The surface that the binder came to cover is made mostly of β-strands and their adjoining loops, on a flowering-plant protein described as eukaryotic peptide chain release factor GTP-binding subunit ERF3A-like, possibly just one domain of it. Every structure and binding effect described here was predicted by computation, and none was measured.

Target sequence: MKLGRIPVIDKLKDLGIALMGKIKYGSVREGDNLLVMSNRAGVKVLAVYCDENKVQCAGPDENVRVRLSGIEEEDISVGFVLSSMEKPIAAVVEFDAHLQILELLDNAIFTAGYKAVLHIHSIVEECEISDFYNQIDLKTRRPMNGKVLFLKNGVIVAHRIPVYSIERLSNFLLICVKKFSDIPQLGRFTLRSEGKTVAVGKVTGV

Starting design, an 82-residue helical minibinder: NLFDYLARFVDDEEDFEEAKELADDFLDAMENRYEYGDDDALRDFLFDLAWFLGMIMNRDDFREFLRAEDDFYNRFFGDDDR

Folding the sequences together gives this model.
């Protein structure tokens, strides 16, 4: 039995604290004991609502409001993920990915250190592509020989993508992610810059 | 018709099936936006579409697609994107 994964889209005070989000994996039911990642806060599900109707249980792709005990408003943020206690979602400051470079602005080239806005599940934060390795051959789907120093397009193996808080001016931010191969909806992302999507990616390592 | 567009670039059965799934995903995404004000499915669709086309299109066709998709994305999501 798989307990739900719910990226927090919003929070509110409603006889305690409630989170709002869409179930990306598994199910959530009244009475569940779960973790709010990334801060590992233990919570109990007091009630589950779909379309303002209280339900006993909700499954994948349902938009829910989940009332919780064991957490304060200051301890939950957009981008946190309600997760199982047995196998909690990883919270990391960086991850590895395969990255498809779409089109850069104004004859720019993609090199190590490229910064963009990361959009992954409910998270919108800054990231940096610290390093990348092989370009993927589109016909064979395997890495080409040689490390690529720069490119305008193509698919690459990206290594170490640190995430930084836009709002708090901190250098690093813990975010909840999964490998694309495990839960695609928590491991697919886009990179945006100046009103354009410049890359799409699939998380390959956390 | 999205499937008719996608089918122009596909030459094997697995890619045809993925193109069909993408066309269905688009309809579902627009329904979610219309009925629930929920843009998550549309964002997921745009990701899957770009990834699929980037793997099968030649460079010039993909560049043309990206210009059209970027225009579409900015019309639907552009106010909040930073």
């Amino acid at each position: 039995m798989k307990l739900g994964r719910i990226p927090v889209i919003d929070k509110l005070k409603d006889l305690g604290i409630a989170l709002m989000g869409k179930i990306k994996y598994g199910s959530v039911r009244e009475g569940d004991n779960l973790l709010v990642m990334s801060n590992r806060a233990g919570v109990k599900v007091l009630a589950v609502y779909c379309d303002e109707n209280k339900v006993q249980c909700a499954g994948p792709d349902e938009n829910v409001r989940v009332r919780l005990s064991g957490i304060e408003e200051e301890d939950i943020s957009v981008g946190f993920v309600l997760s199982s206690m047995e196998k909690p979602i990883a919270a990391v400051v960086e991850f590895d990915a395969h990255l498809q470079i779409l089109e850069l602005l104004d004859n720019a080239i993609f090199t190590a250190g490229y910064k963009a806005v990361l959009h992954i599940h409910s998270i919108v934060e800054e990231c940096e592509i610290s390093d990348f390795y092989n370009q993927i051959d589109l016909k064979t789907r395997r890495p080409m020989n040689g490390k690529v120093l720069f490119l305008k397009n193509g698919v690459i193996v990206a290594h170490r993508i640190p995430v930084y808080s836009i709002e708090r001016l901190s250098n690093f931010l813990l975010i909840c992610v999964k490998k694309f191969s495990d839960i695609p909806q928590l491991g697919r992302f886009t990179l945006r810059s100046e009103g354009k999507t410049v890359a799409v990616g699939k998380v390959t390592g956390v | 018709n999205l499937f008719d567009y996608l089918a122009r670039f596909v030459d094997d059965e697995e890619d045809f099936e993925e193109a069909k799934e993408l066309a269905d995903d688009f309809l579902d995404a627009m329904e979610n936006r219309y009925e629930y004000g929920d843009d998550d499915a549309l964002r997921d669709f745009l990701f899957d579409l770009a990834w699929f086309l980037g793997m099968i299109m030649n460079r010039d066709d993909f560049r043309e697609f990206l210009r059209a998709e970027d225009d579409f994305y900015n019309r639907f999501f552009g106010d909040d994107d930073r």

Each design added one substitution to the incumbent, the best binder up to that point.

The first substitution, D70N, removed a charge from helix 4 of the starting design, which had no reliable pose from which to read contacts. Computed binding stayed about level. The pose remained uncertain, and the starting design was kept.

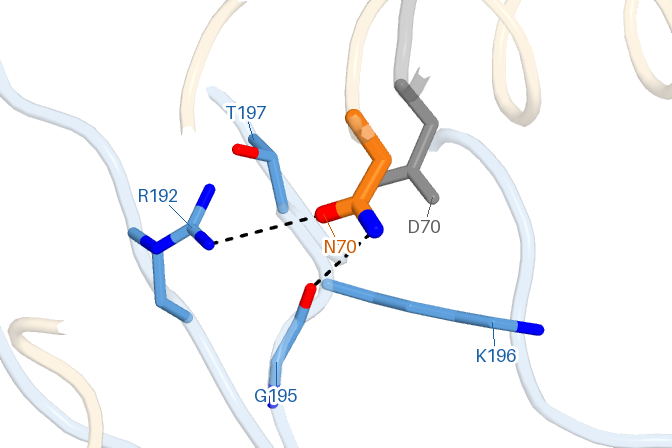
D70N near target Arg192, Lys196 and Thr197, with the old side chain in gray, the new one in orange and target residues in blue. These views use one predicted model apiece and draw its polar contacts as dashes; the text counts only contacts that most of the models share.

W51A cut back a tryptophan in helix 3, whose partners were likewise unknown. It was predicted to be harmful and was dropped. Losing a large aromatic surface may have mattered, but neither pose was dependable enough to say.

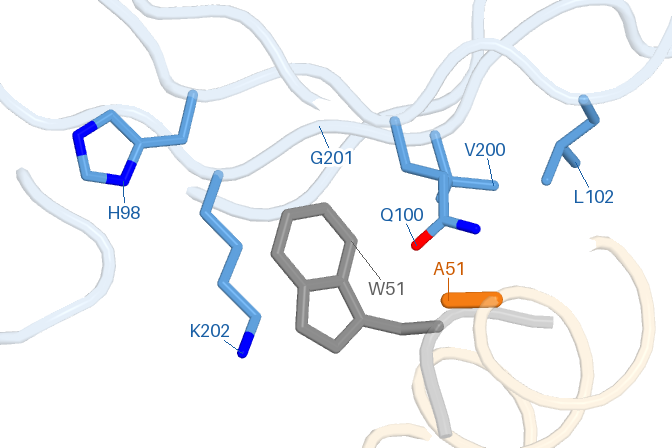
W51A near target Gln100, Val200, Gly201 and Lys202.

A50V enlarged the neighboring alanine, still in that unsettled complex. The modelled interface improved greatly, and this design became the incumbent. A defined pose emerged, with Val50 against target Leu102 and Val200. The two added methyl groups probably filled space between these hydrophobic side chains and helped seat helix 3.

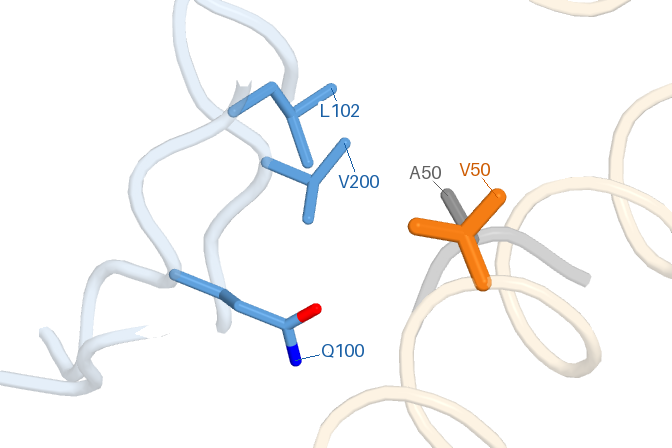
A50V with target Gln100, Leu102 and Val200.

In helix 4, L66M replaced a leucine that also rested on target Leu102. Computed binding went down, so leucine stayed. Methionine kept that contact, while binder Asp70 lost a salt bridge to target Lys196. The more flexible chain may have fitted less snugly, though the contacts did not settle the cause.

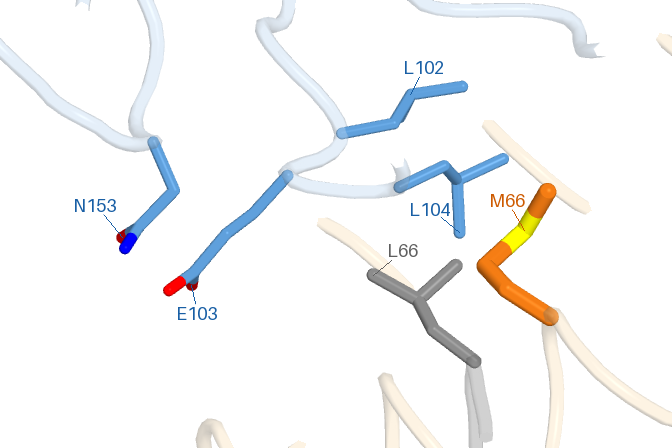
L66M with target Leu102, Glu103 and Asn153.

A41N put an amide on helix 3 where alanine had no lasting contact. It was predicted to boost binding and was carried forward. Asn41 just reached target Lys22 and Asp61, and binder Met55 settled against Gln100 and Val155, although the bridge from Asp70 to Lys196 disappeared. A small polar group plausibly suited those charged neighbors, but the gain may have been partly indirect.

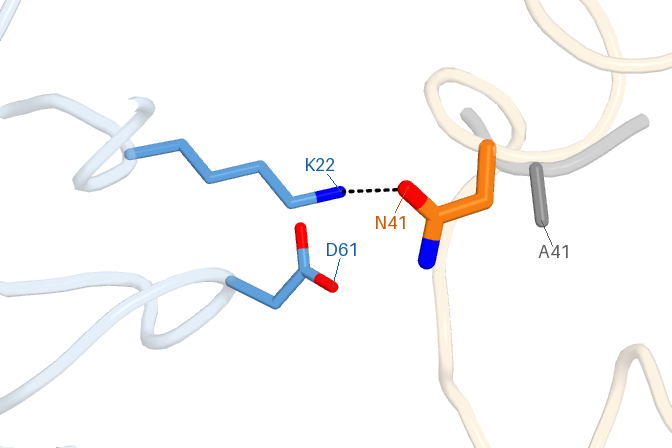
A41N with target Lys22 and Asp61.

D70N was then tried on this incumbent, in which Asp70 had no steady partner. The result was expected to be a stronger binder and took over. Asn70 lay against target Lys196 and hydrogen-bonded to the backbone of Thr197. Elsewhere, binder Glu35 gained a hydrogen bond to target Asn63 while approaching the like-charged Asp51, and binder Asp40 lost a salt bridge to Lys24. An amide can donate a hydrogen bond, unlike a carboxylate, but that apparently paid off only once the binder was seated.

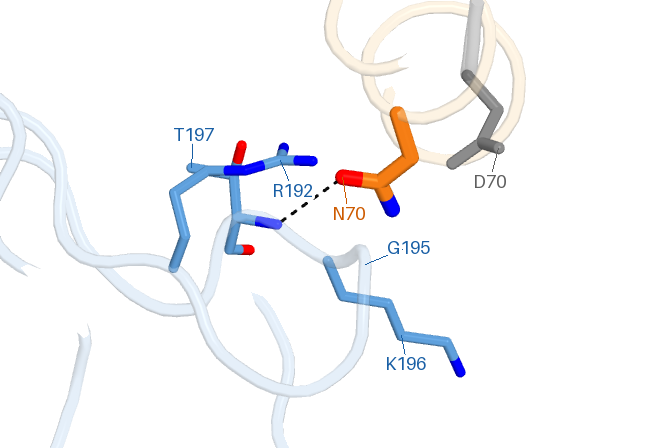
D70N with target Lys196 and Thr197, the old binder superposed on the new pose.

F47K changed a helix 3 phenylalanine that spread across target Arg188, Phe189, Val200, Gly201 and Lys202. The modelled interface deteriorated sharply, and the design was discarded. Lysine held on to Arg188 and Phe189 and reached Thr190, but gave up the stretch from Val200 to Lys202. It probably could not replace the ring's flat surface, and it brought positive charge close to an arginine. Restoring the bridge from Asp40 to Lys24 did not compensate.

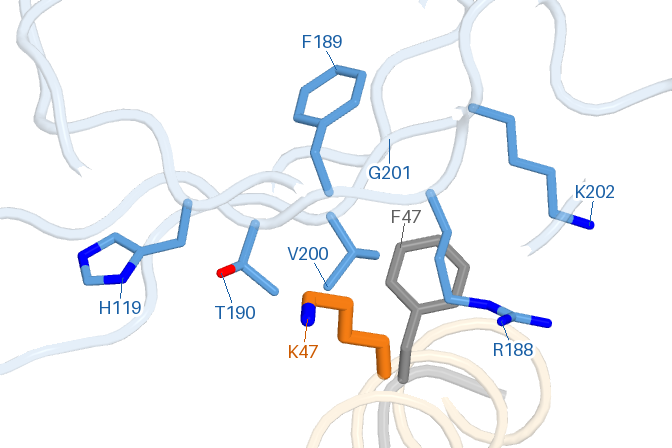
F47K with target Arg188, Phe189, Thr190 and Val200 to Lys202.

N41H replaced an asparagine that by now packed against target Lys22 and hydrogen-bonded to Asp61. It was predicted to diminish binding, and Asn41 was retained. Histidine preserved the bond to Asp61 but lost Lys22, suggesting that the smaller amide fitted better between them. Binder Glu35 also let go of target Asn63.

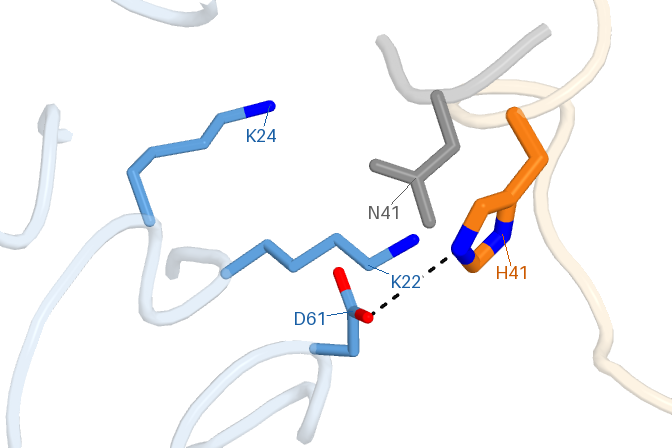
N41H with target Lys22, Lys24 and Asp61.

Near the binder's C-terminus, D79P altered a loop residue with no regular target contact. The substitution was predicted to be harmless but was not adopted. Proline found no partner either, and a new contact between binder Asp80 and target Arg192 brought no evident benefit.

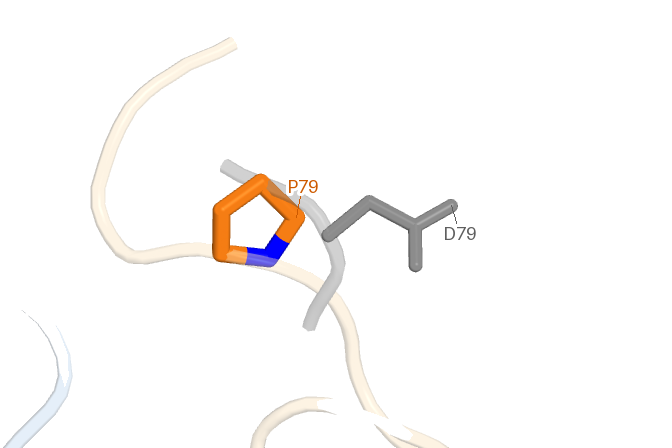
D79P, with no target residue close enough to draw.

M55L shortened a helix 3 side chain that touched target Gln100, Leu138 and Val155. Computed binding hardly moved, and the incumbent stood. Leucine reached only Gln100, and binder Asp44 lost its salt bridge to Lys24, so the missing contacts seemed dispensable.

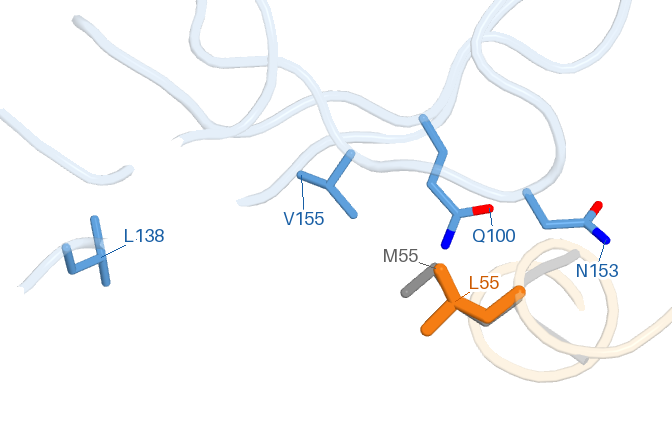
M55L with target Gln100, Leu138 and Val155.

Y34K introduced a charge at a loop position that made no persistent contact. The modelled interface was neither better nor worse, and tyrosine stayed. Lysine also remained clear of the target, which probably explained the tolerance, although binder Tyr73 slipped off Thr190.

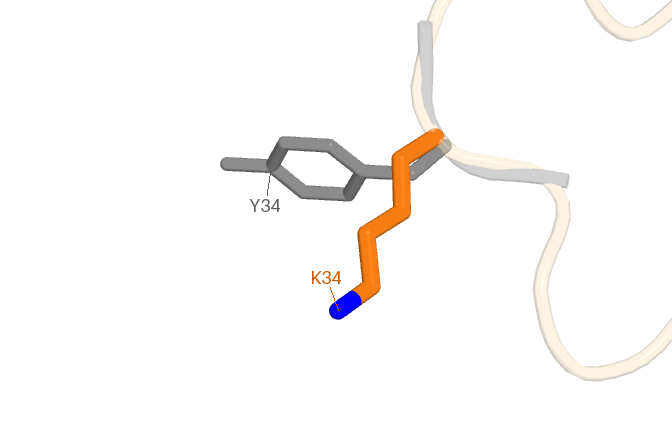
Y34K, with no target residue near enough to show.

R59K exchanged a helix 4 arginine that only grazed target Lys152 and Asn153. Predicted binding was much the same, so arginine was kept. Lysine brushed Asn153 alone, as might suit a peripheral position. Binder Met55 gained a backbone hydrogen bond to Gln100 while Val50 lost touch with Leu102, perhaps offsetting changes.

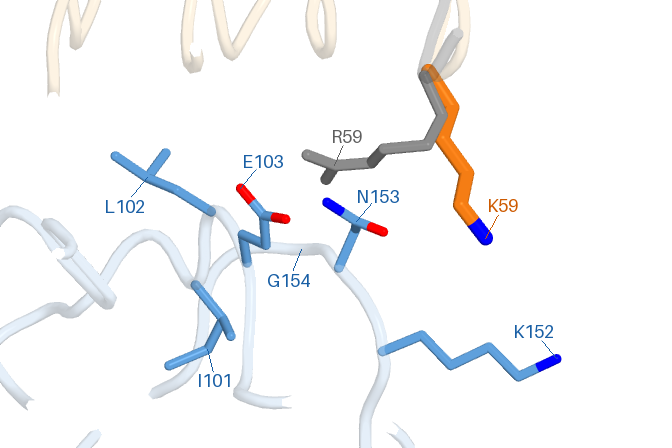
R59K with target Lys152 and Asn153.

R63M removed the charge from another helix 4 arginine, this one without a stable partner. It was predicted to be neutral and was set aside. Methionine leaned on target Glu103, an acidic residue that presumably offered it little, and binder Arg82 lost its packing against Ile166.

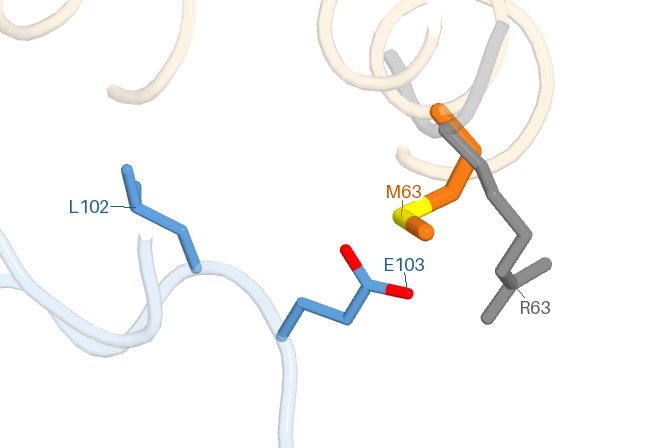
R63M with target Leu102 and Glu103.

Back in helix 3, R43Y replaced an arginine hydrogen-bonded to the backbone of target His121. The design was expected to bind about as well as the incumbent, which remained in place. Tyrosine packed on Thr190 and bonded to its side chain and backbone, apparently trading one polar anchor for another. Binder Glu35 left Asn63 here too, so that loss alone was unlikely to explain the setbacks it accompanied.

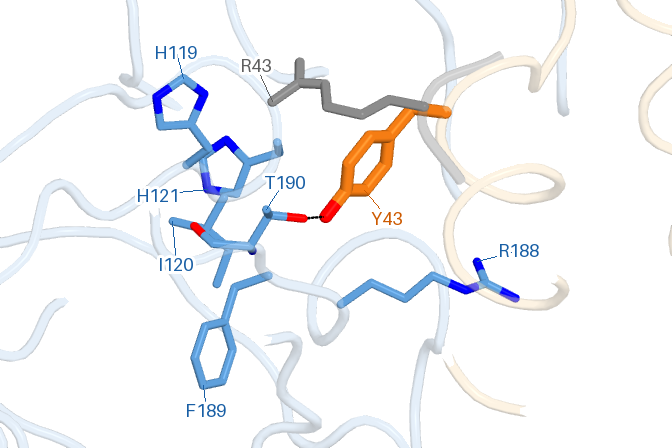
R43Y with target His121 and Thr190.

F47Y added a hydroxyl to the ring lying across target Arg188, Phe189 and Val200 to Lys202. Computed binding went down, and phenylalanine stayed. Tyrosine kept most of the packing and hydrogen-bonded to the backbone of Gly201, but lost Lys202. The new bond may not have repaid the cost of burying a hydroxyl. Together with the lysine result, this suggested a site that prefers a nonpolar ring.

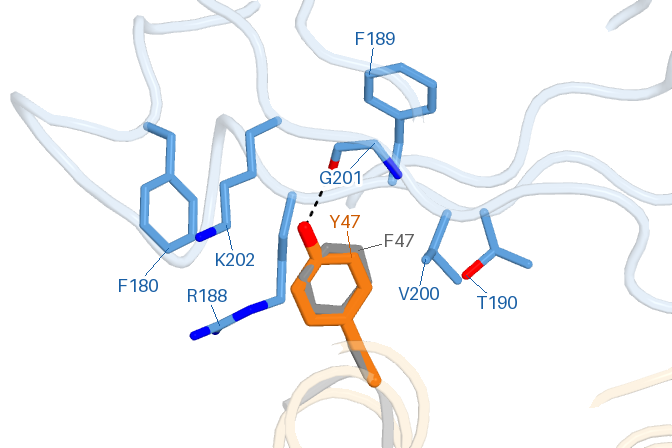
F47Y with target Arg188, Phe189 and Val200 to Lys202.

E69D took one methylene out of a helix 4 glutamate that hydrogen-bonded to target Thr197. A weaker binder was expected from this change, and it was not kept. Aspartate made no steady contact, and the pose shifted, bringing binder Phe77 against Thr197. Since the charge was unchanged, reach was probably what mattered.

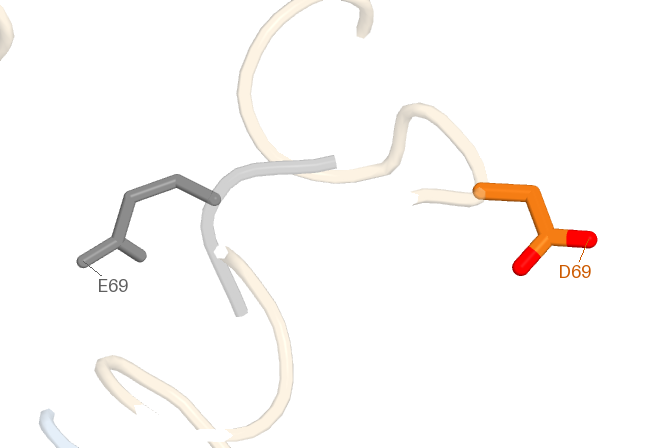
E69D, with the old binder superposed on the new pose and no target residue close enough to draw.

V50W placed a bulky ring where valine sat against target Leu102 and Val200. It was predicted to be very harmful, and the incumbent held. Tryptophan lost both partners and lay on Thr197 instead, while binder Tyr36 came away from Met20 and Asn41 from Lys22. The space that alanine seemed to underfill was probably too small for an indole.

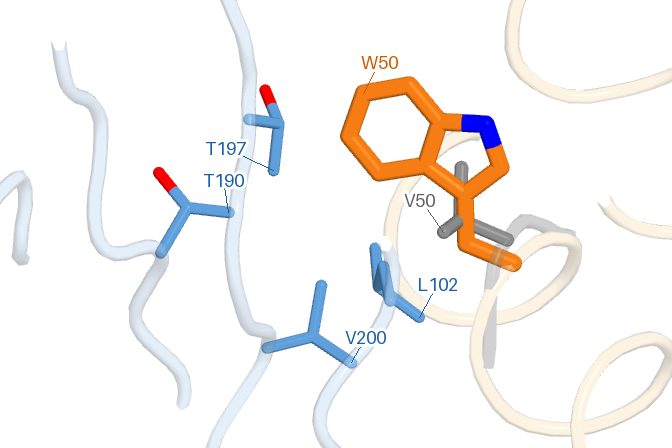
V50W with target Leu102, Thr197 and Val200.

The best design overall carried A50V, A41N and D70N. It had a confidently modelled interface and was predicted to bind far better than the starting design.

Final sequence: NLFDYLARFVDDEEDFEEAKELADDFLDAMENRYEYGDDDNLRDFLFDLVWFLGMIMNRDDFREFLRAENDFYNRFFGDDDR

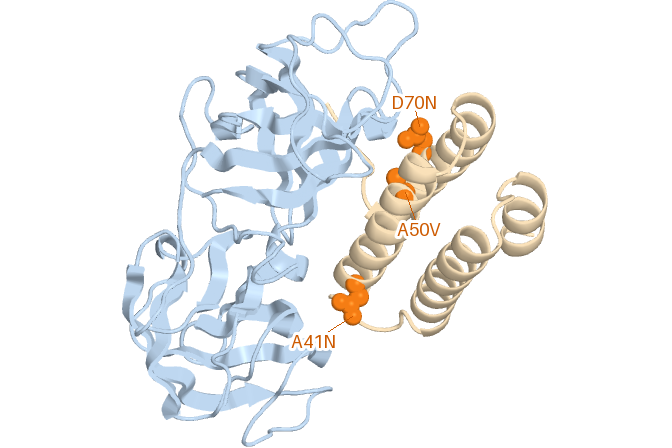
The whole final complex, with the target in pale blue, the binder in pale orange and the side chains that differ from the start as orange spheres.

Taken together, the predictions favored a closely fitted hydrophobic center. That meant phenylalanine at binder position 47, over target Arg188, Phe189 and Val200 to Lys202, and a small branched side chain at 50, against Leu102 and Val200. Leucine was preferred to methionine at 66, also on Leu102. Tryptophan beat alanine at 51, and in the final model it covered Gln100, Val155 and Val200 to Lys202.

Around that center, the predictions favored polar groups of suitable length: asparagine at 41 for target Lys22 and Asp61, glutamate at 69 for Thr197, and asparagine at 70 for Lys196 and the Thr197 backbone. Binder Asp38, Asp44, Asp48 and Asp81 formed salt bridges with basic target residues, though none was tested by substitution. Positions 34, 43, 55, 59, 63 and 79 tolerated the one replacement each received. The changes to avoid, on these predictions, were a charge or hydroxyl at 47, a bulky ring at 41 or 50, and a shortened side chain at 51 or 69.